Researcher: The target is acylphosphatase from Bacteroidota: MEQTISITISGLVQGVYYRHSTKEKALELGISGVVKNLPDGNVHILATGTADQLDELVHWCKQGPPHAKVKSVDVENLERQVFMSFVIQRS

The starting antibody Fv is: VH: QITLKESGPTLVKPTQTLTLTCTFSGFSLDNVLNAVSWIRQPPGKALEWLASIRGEDRKYNNPSLKSRLTVTKDTSKNQVVLTMTNMDPVDTATYYCARFVYQSKSSPSLDIWGQGTLVTVSS VL: DIQMTQSPSSLSTSVGDRVTITCRASQDVLIDLAWYQQKPGKAPKLLIYAASNLESGVASRFSGSGSGTDFTFTISSLQPEDVATYFCQQSYDYPYTFGQGTKLEIK

Folding the sequences together gives this model.
């Protein structure tokens, strides 16, 4: 059963390849959705997948790519949304 | 309204397999934010996390127990089952099941616990 | 495994005193840290989640702070019913390890 979550990552997470690395990880896991930078410096993800796939993505988000310095990862359950693939959304 | 209760044998012999059932109500494991965790506590000692189940993936078992643990769920019965093989007297502990949940703007935590069941392993 | 080390192991103090318990993680766990209270013969009870958020129904004299590797749990004014063992737990990565506990007693 697929579900949709939002993930908000705070810290030093923009300008460190976070969005690109998220896309690679999401495609590896079979997750669809979107990742974008927010004006407040956070990274935001909408992700649709199985519970196990989403849990693994959340765990990855706690570290992110090598140069990221993650401060917190906030997760919220959403009504299911359908995405064709996983893409980077330009702000 | 949210409850969890452990059931199963209170006495097992060394080498036997322990099977414990957690019966819960007031929440669903279909929601990705919910999981059920198993925790044990030897008498007078610290709490030890054993396993969590959110989906069907068993890789969330405590690696120090190697392959002794199996956790399965029956969503239609609101049950989670812990199976632990090759029991030894050092495994004597109170076994708890608890809800492991993401809360808004937070990491997950064990917000509601069962009452626990003492399992004694003795020859 | 992420090791969680609590200080002190036990504490004996008076009603009305301020109590401070610390928890140190062997690596950065962000804010993924909870505090539990366990009274004798009872299951643990969640008090604080995400390092600093008070669980619903928990008395306001309890608080938590910290991030990364160093976390603090405080009881602003100790009450008789607060006699218990207190545990921290990280939920950053499995196994989701607990601290060894701090036994709190009244003199």
């Amino acid at each position: 059963m697929e579900q949709t979550i939002s993930i908000t990552i705070s810290g030093l997470v923009q300008g460190v390849y976070y969005r690109h690395s998220t896309k690679e990880k999401a495609l590896e896991l079979g997750i669809s959705g979107v990742v974008k930078n927010l004006p407040d410096g956070n990274v935001h993800i909408l992700a649709t997948g199985t519970a196990d796939q989403l849990d693994e993505l959340v765990h990855w988000c706690k570290q992110g790519p090598p140069h990221a310095k993650v401060k917190s990862v906030d997760v919220e359950n959403l009504e299911r949304q359908v995405f064709m693939s996983f893409v980077i959304q330009r702000s | 309204q949210i409850t969890l209760k452990e059931s199963g044998p209170t006495l097992v012999k060394p080498t036997q397999t322990l099977t414990l059932t957690c019966t819960f109500s007031g929440f669903s494991l279909d929601n990705v934010l919910n999981a059920v965790s198993w925790i044990r506590q030897p008498p007078g000692k610290a709490l030890e996390w054993l396993a969590s189940i959110r989906g069907e993936d068993r890789k969330y078992n405590n690696p120090s127990l190697k392959s002794r643990l199996t956790v399965t769920k029956d969503t239609s019965k609101n049950q989670v089952v812990l199976t632990m093989t090759n029991m030894d007297p050092v495994d004597t502990a109170t076994y708890y099941c608890a809800r492991f949940v993401y809360q808004s703007k937070s990491s997950p935590s064990l917000d509601i616990w069962g009452q626990g069941t003492l399992v004694t392993v003795s020859s | 495994d992420i090791q969680m080390t609590q200080s002190p192991s036990s504490l004996s103090t008076s009603v009305g005193d301020r109590v401070t318990i610390t928890c140190r993680a062997s690596q950065d766990v962000l804010i993924d840290l909870a505090w539990y209270q366990q009274k004798p013969g009872k299951a643990p009870k969640l008090l604080i989640y995400a390092a600093s958020n008070l669980e619903s129904g928990v008395a306001s004299r309890f608080s938590g702070s910290g991030s990364g590797t160093d976390f603090t749990f405080t009881i602003s004014s100790l009450q008789p019913e607060d006699v218990a063992t207190y545990f921290c737990q990280q939920s950053y990565d499995y196994p989701y390890t607990f601290g060894q506990g701090t036994k709190l007693e009244i003199k």

All structures and binding changes here are computed predictions, unconfirmed by measurement.

Numbering each chain sequentially, would light-chain Tyr92→Phe be worth keeping for binding?

Modeller: No, predicted binding declines. In CDR-L3, Tyr92 rests against target Lys62 and hydrogen-bonds to it through the backbone. Phe removes only the hydroxyl, but the variant has no reliable modelled pose, so the cause is unclear.

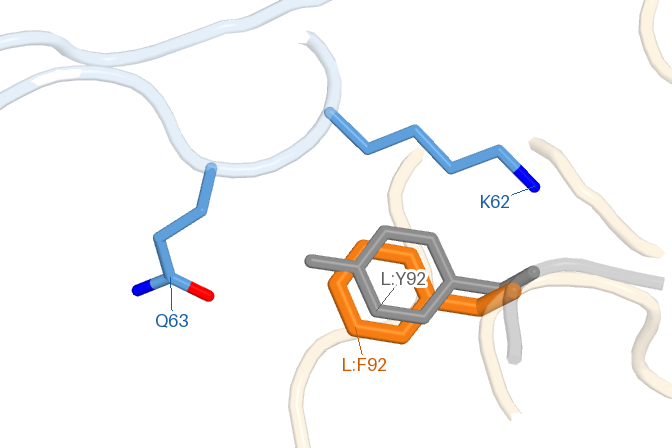
Light-chain Tyr92→Phe near target Lys62 and Gln63, with the old side chain gray, the new one orange and target residues blue. Dashes in these pictures mark polar contacts in a single prediction; a bond that most other predictions lack is treated as absent in the text.

Researcher: I only have budget for variants that improve binding. Does heavy-chain Asp57→Lys qualify?

Modeller: It doesn't; predicted binding is flat. In CDR-H2, Asp57 grazes target Asp52, while Lys makes a backbone hydrogen bond to it. Heavy-chain Arg58 also engages target Asp52 and forms a salt bridge with target Asp55. Losses may offset this: heavy-chain Val32 leaves target Leu54, and heavy-chain Lys59 loses its salt bridge to target Glu56.

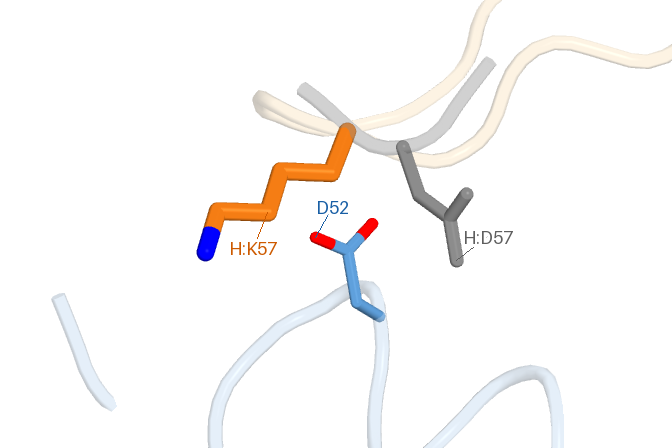
Heavy-chain Asp57→Lys beside target Asp52.

Researcher: Does light-chain Ile31→Ser/Tyr92→Asn lose or gain affinity?

Modeller: It is predicted to lose a great deal. Ile31 in CDR-L1 lies against target Ser72, and Tyr92 against target Lys62. Smaller polar side chains probably give up that packing, but no dependable pose emerges, and neither swap can be blamed alone.

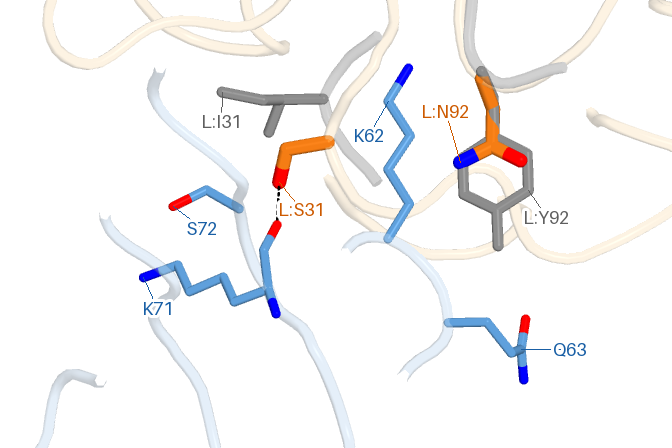
Light-chain Ile31→Ser/Tyr92→Asn with target Lys62, Gln63, Lys71 and Ser72.

Researcher: Would heavy-chain Gln103→Lys be worth adopting?

Modeller: Not especially; modelled binding barely changes. This CDR-H3 glutamine has no lasting target contact, and Lys only brushes target Asp74 and Val75. The added positive charge forms no salt bridge with the nearby acid.

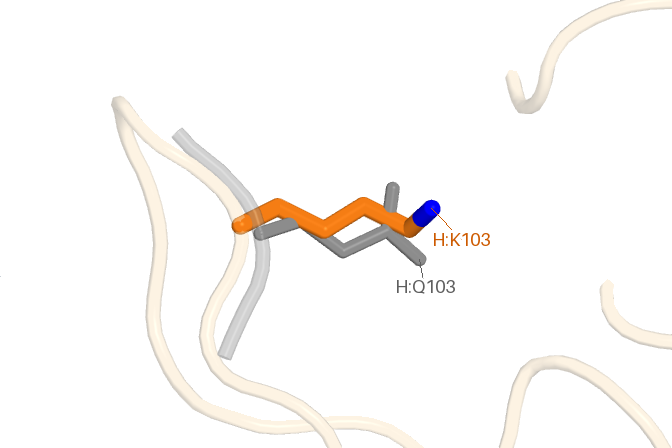
Heavy-chain Gln103→Lys, with no target residue close enough to draw.

Researcher: Does light-chain Tyr92→Gln/Asp93→Thr qualify as an improvement?

Modeller: It doesn't; predicted binding falls sharply. These CDR-L3 swaps remove the ring lying against target Lys62 and an aspartate that skims target His59. Either could matter, and the variant cannot be placed on the target with confidence.

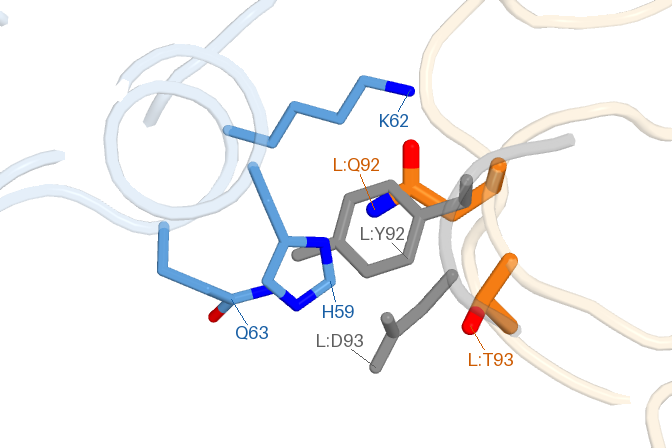
Light-chain Tyr92→Gln/Asp93→Thr near target His59, Lys62 and Gln63.

Researcher: Does light-chain Asp93→Gln alone lose or gain affinity?

Modeller: It loses heavily in the prediction, again without a trustworthy pose. Asp93's faint contact with target His59 doesn't explain so large a drop. Its charge or short side chain may help hold CDR-L3 in shape.

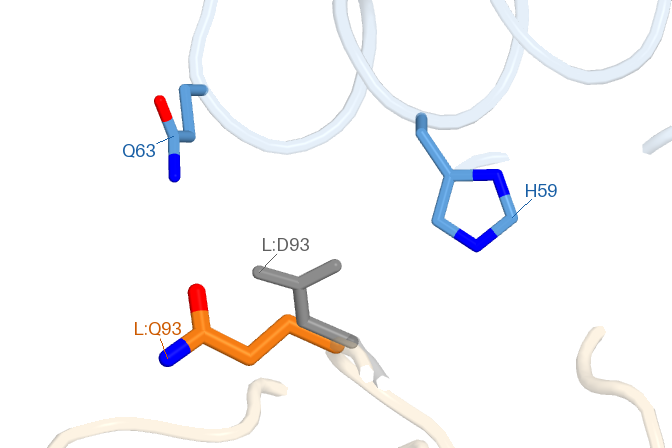
Light-chain Asp93→Gln near target His59 and Gln63.

Researcher: If heavy-chain Arg58→Ser/light-chain Ser52→Asp were adopted, would it be worth keeping?

Modeller: Yes, predicted binding improves, and this replaces the starting design as the current lead. Neither position, in CDR-H2 and CDR-L2 respectively, holds a steady target contact before or after. Elsewhere, heavy-chain Asn31 gains a hydrogen bond to target Asn77, while heavy-chain Lys59 and Tyr60 settle against target Asp52 and Asp55. The benefit looks indirect and cannot be assigned to either swap.

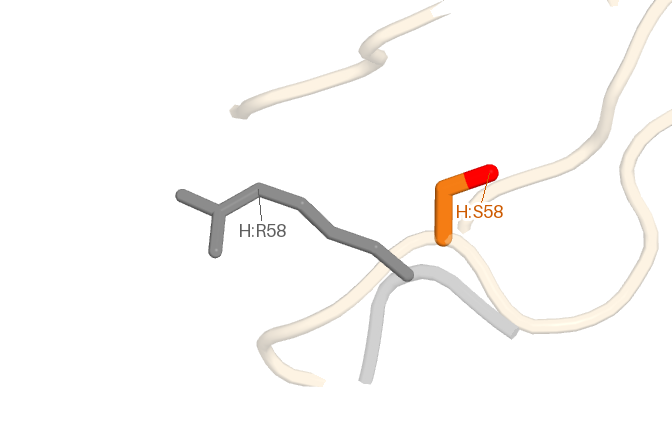
Heavy-chain Arg58→Ser, with no target residue near enough to show.

Researcher: Does heavy-chain Asp30→Ser/Glu56→Arg earn a place in the budget?

Modeller: It doesn't; computed binding goes down. Position 30 in CDR-H1 keeps its backbone hydrogen bond to target Gln3. Position 56 in CDR-H2 goes from grazing target Asp52 to a backbone bond with it, and heavy-chain Leu33 reaches target Val75. However, heavy-chain Gly55 and Lys59 lose their contacts with target Asp52, and heavy-chain Asn31 loses its bond to target Asn77. Those losses may outweigh the gains.

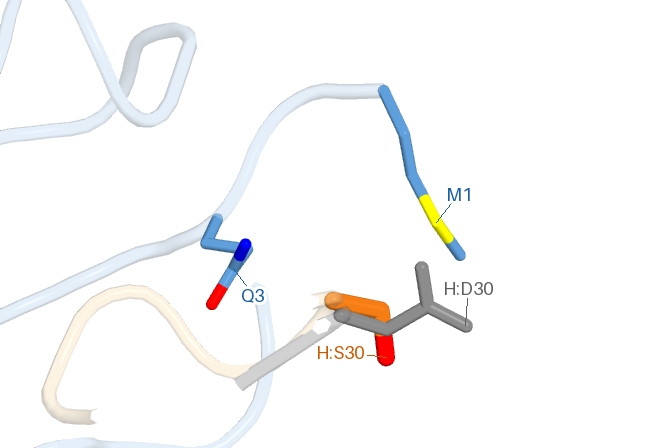
Heavy-chain Asp30→Ser beside target Met1 and Gln3.

Researcher: Does heavy-chain Lys59→Leu lose or gain affinity relative to the current lead?

Modeller: Neither, by prediction. This CDR-H2 lysine touches target Asp52 and forms a salt bridge with target Glu56, and Leu does neither. Heavy-chain Arg54 also shifts its packing from target Asp55 to Ala51. The bridge seems dispensable, as often happens when water competes for the charges.

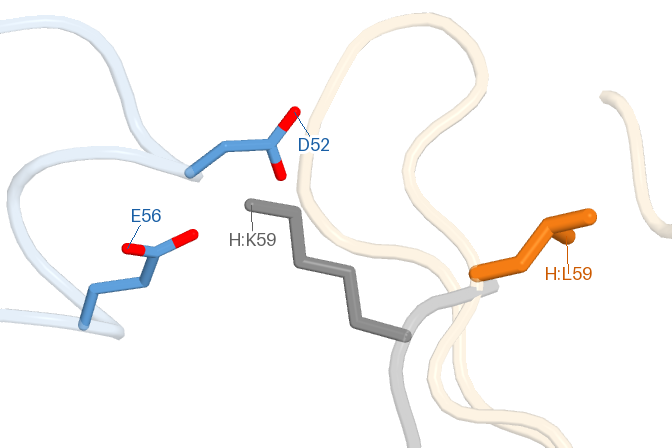
Heavy-chain Lys59→Leu near target Asp52 and Glu56.

Researcher: Would heavy-chain Ser109→Pro be worth keeping?

Modeller: Yes, predicted binding improves greatly, and the swap joins the current lead. Neither Ser nor Pro at this CDR-H3 position makes steady contact with the target. Yet heavy-chain Leu33 gains packing against target Val75 and Glu76, and heavy-chain Asp57 gains a backbone hydrogen bond to target Asp52. Heavy-chain Lys59 lets go of target Asp52 and Glu56, and heavy-chain Tyr60 loses its bond to target Asp55. Proline restricts the backbone, so it may favor a loop shape that seats the neighboring loops better.

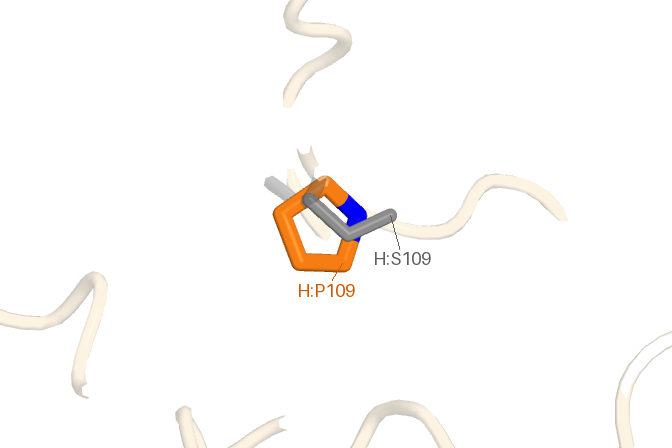
Heavy-chain Ser109→Pro, with no target residue within drawing range.

Researcher: Does light-chain Tyr92→Arg qualify for the budget?

Modeller: It doesn't; expected binding drops steeply. Arg replaces the aromatic ring against target Lys62 with a like charge. Repulsion and lost packing are plausible, though there is no reliable pose to show either.

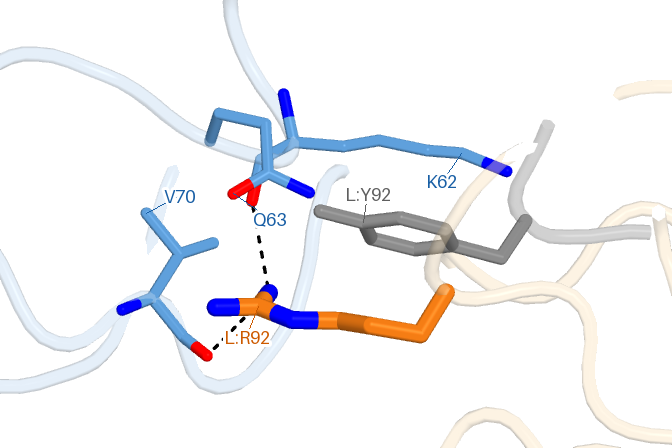
Light-chain Tyr92→Arg with target Lys62, Gln63 and Val70.

Researcher: Does heavy-chain Asn31→Val/Tyr60→Ile gain or lose affinity?

Modeller: It loses predicted affinity. Val31 still touches target Asn77, but its side chain cannot make Asn's hydrogen bond. Position 60 has no stable contact either way. The backbone bonds from heavy-chain Gly55, Glu56 and Asp57 to target Asp52 also vanish. Heavy-chain Ser58 bonds to that aspartate instead, and heavy-chain Leu33 reaches target Ile5, apparently without compensating. The trial doesn't separate the two swaps.

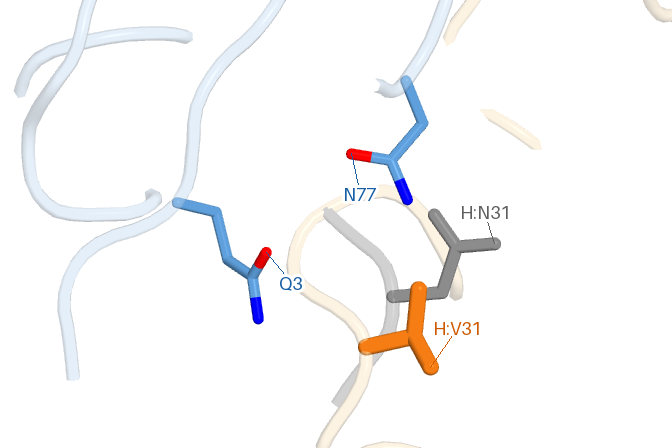
Heavy-chain Asn31→Val near target Gln3 and Asn77.

Researcher: If heavy-chain Gly55→Ser were adopted, would it be worth keeping?

Modeller: No, modelled binding declines. Gly55 makes a backbone hydrogen bond to target Asp52, whereas Ser merely brushes target Ala51. Heavy-chain Glu56 and Asp57 lose their backbone bonds to that aspartate too. Glycine allows backbone angles that other residues resist, which may help CDR-H2 curl around the carboxylate.

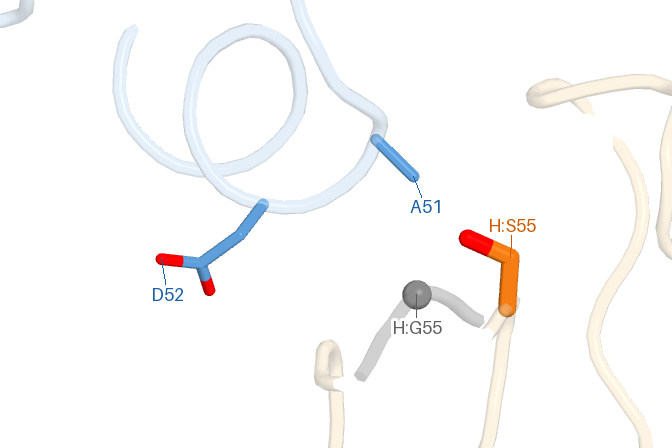
Heavy-chain Gly55→Ser beside target Ala51 and Asp52.

Researcher: Does heavy-chain Asn34→Asp qualify as an improvement?

Modeller: It doesn't; predicted binding goes down. In CDR-H1, Asn34 has no persistent target contact, and Asp only skims target Asn77. Heavy-chain Gly55, Glu56 and Asp57 nevertheless lose their backbone bonds to target Asp52, suggesting that the new charge disturbs the adjacent loop.

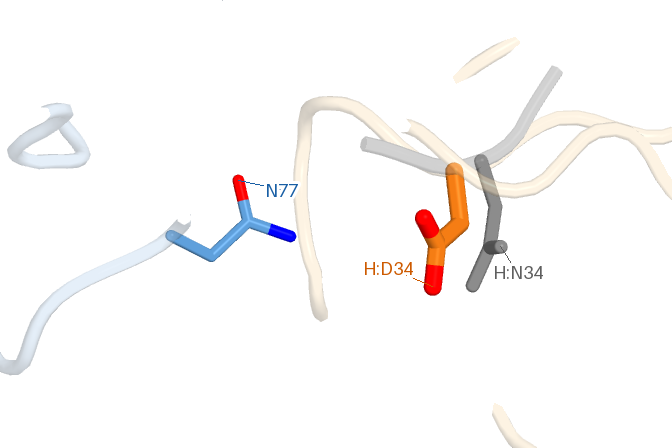
Heavy-chain Asn34→Asp near target Asn77.

Researcher: Does heavy-chain Gly55→Ser/light-chain Tyr92→Phe lose or gain affinity against the current lead?

Modeller: It is predicted to lose affinity. Here Phe keeps Tyr's packing and backbone bond with target Lys62, so those contacts don't require the hydroxyl. Ser55 hydrogen-bonds to target Asp52 in place of glycine's backbone bond, and heavy-chain Tyr60 and Lys105 gain bonds to target Asp55 and Asp74. But heavy-chain Glu56 loses its bond to target Asp52, and heavy-chain Leu33 leaves target Val75 and Glu76, which may cost more. Each swap is also unfavorable in its own trial.

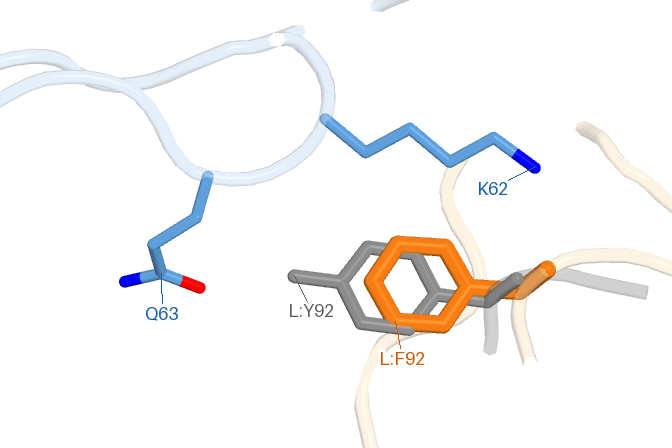
Light-chain Tyr92→Phe beside target Lys62 and Gln63.

Researcher: Which design is best overall?

Modeller: The one carrying heavy-chain Arg58→Ser/Ser109→Pro and light-chain Ser52→Asp. It has a confidently modelled interface and is predicted to bind far better than the start: VH: QITLKESGPTLVKPTQTLTLTCTFSGFSLDNVLNAVSWIRQPPGKALEWLASIRGEDSKYNNPSLKSRLTVTKDTSKNQVVLTMTNMDPVDTATYYCARFVYQSKSSPPLDIWGQGTLVTVSS VL: DIQMTQSPSSLSTSVGDRVTITCRASQDVLIDLAWYQQKPGKAPKLLIYAADNLESGVASRFSGSGSGTDFTFTISSLQPEDVATYFCQQSYDYPYTFGQGTKLEIK

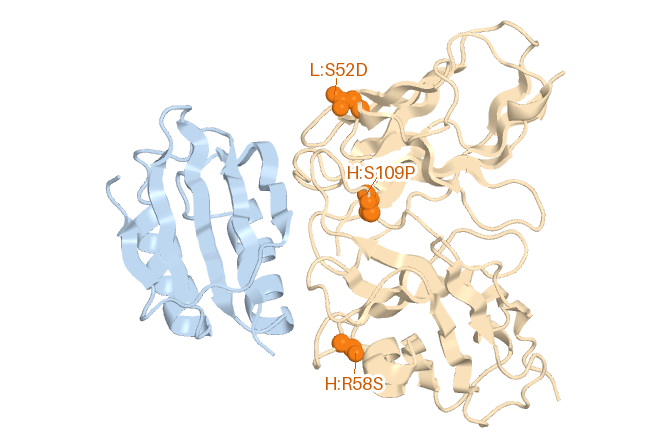
The whole final complex, with the target pale blue, the binder pale orange and side chains that differ from the start as orange spheres.

Researcher: What does this target want from a binder?

Modeller: The predictions favor surrounding target Lys62 with an acid at light-chain Asp32, hydrophobic packing from light-chain Leu30, and backbone bonds from light-chain Ser91 and Tyr92. They prefer keeping that tyrosine and its neighbor Asp93, since every variant replacing either fares worse.

At target Asp52, they favor backbone hydrogen bonds from heavy-chain residues 55 to 57, with glycine at 55. Target Asp55 takes a salt bridge from heavy-chain Arg54 and hydrogen bonds from heavy-chain Tyr102 and light-chain Tyr94, while light-chain Tyr96 bonds to target His59. Along the target's strands, heavy-chain Val32 and Leu33 supply nonpolar packing at target Gln3 and Val75 through Asn77, and polar heavy-chain Asn31 bonds to target Asn77. Many of these positions are never swapped, so their roles rest on modelled contacts alone.

The predicted gains come from positions without steady target contact, most clearly proline at heavy-chain 109. Such positions still carry risk, as the acid at heavy-chain 34 suggests. The predictions disfavor disturbing the loops around target Asp52 and Lys62, and give no support to adding positive charge simply because target acids are nearby.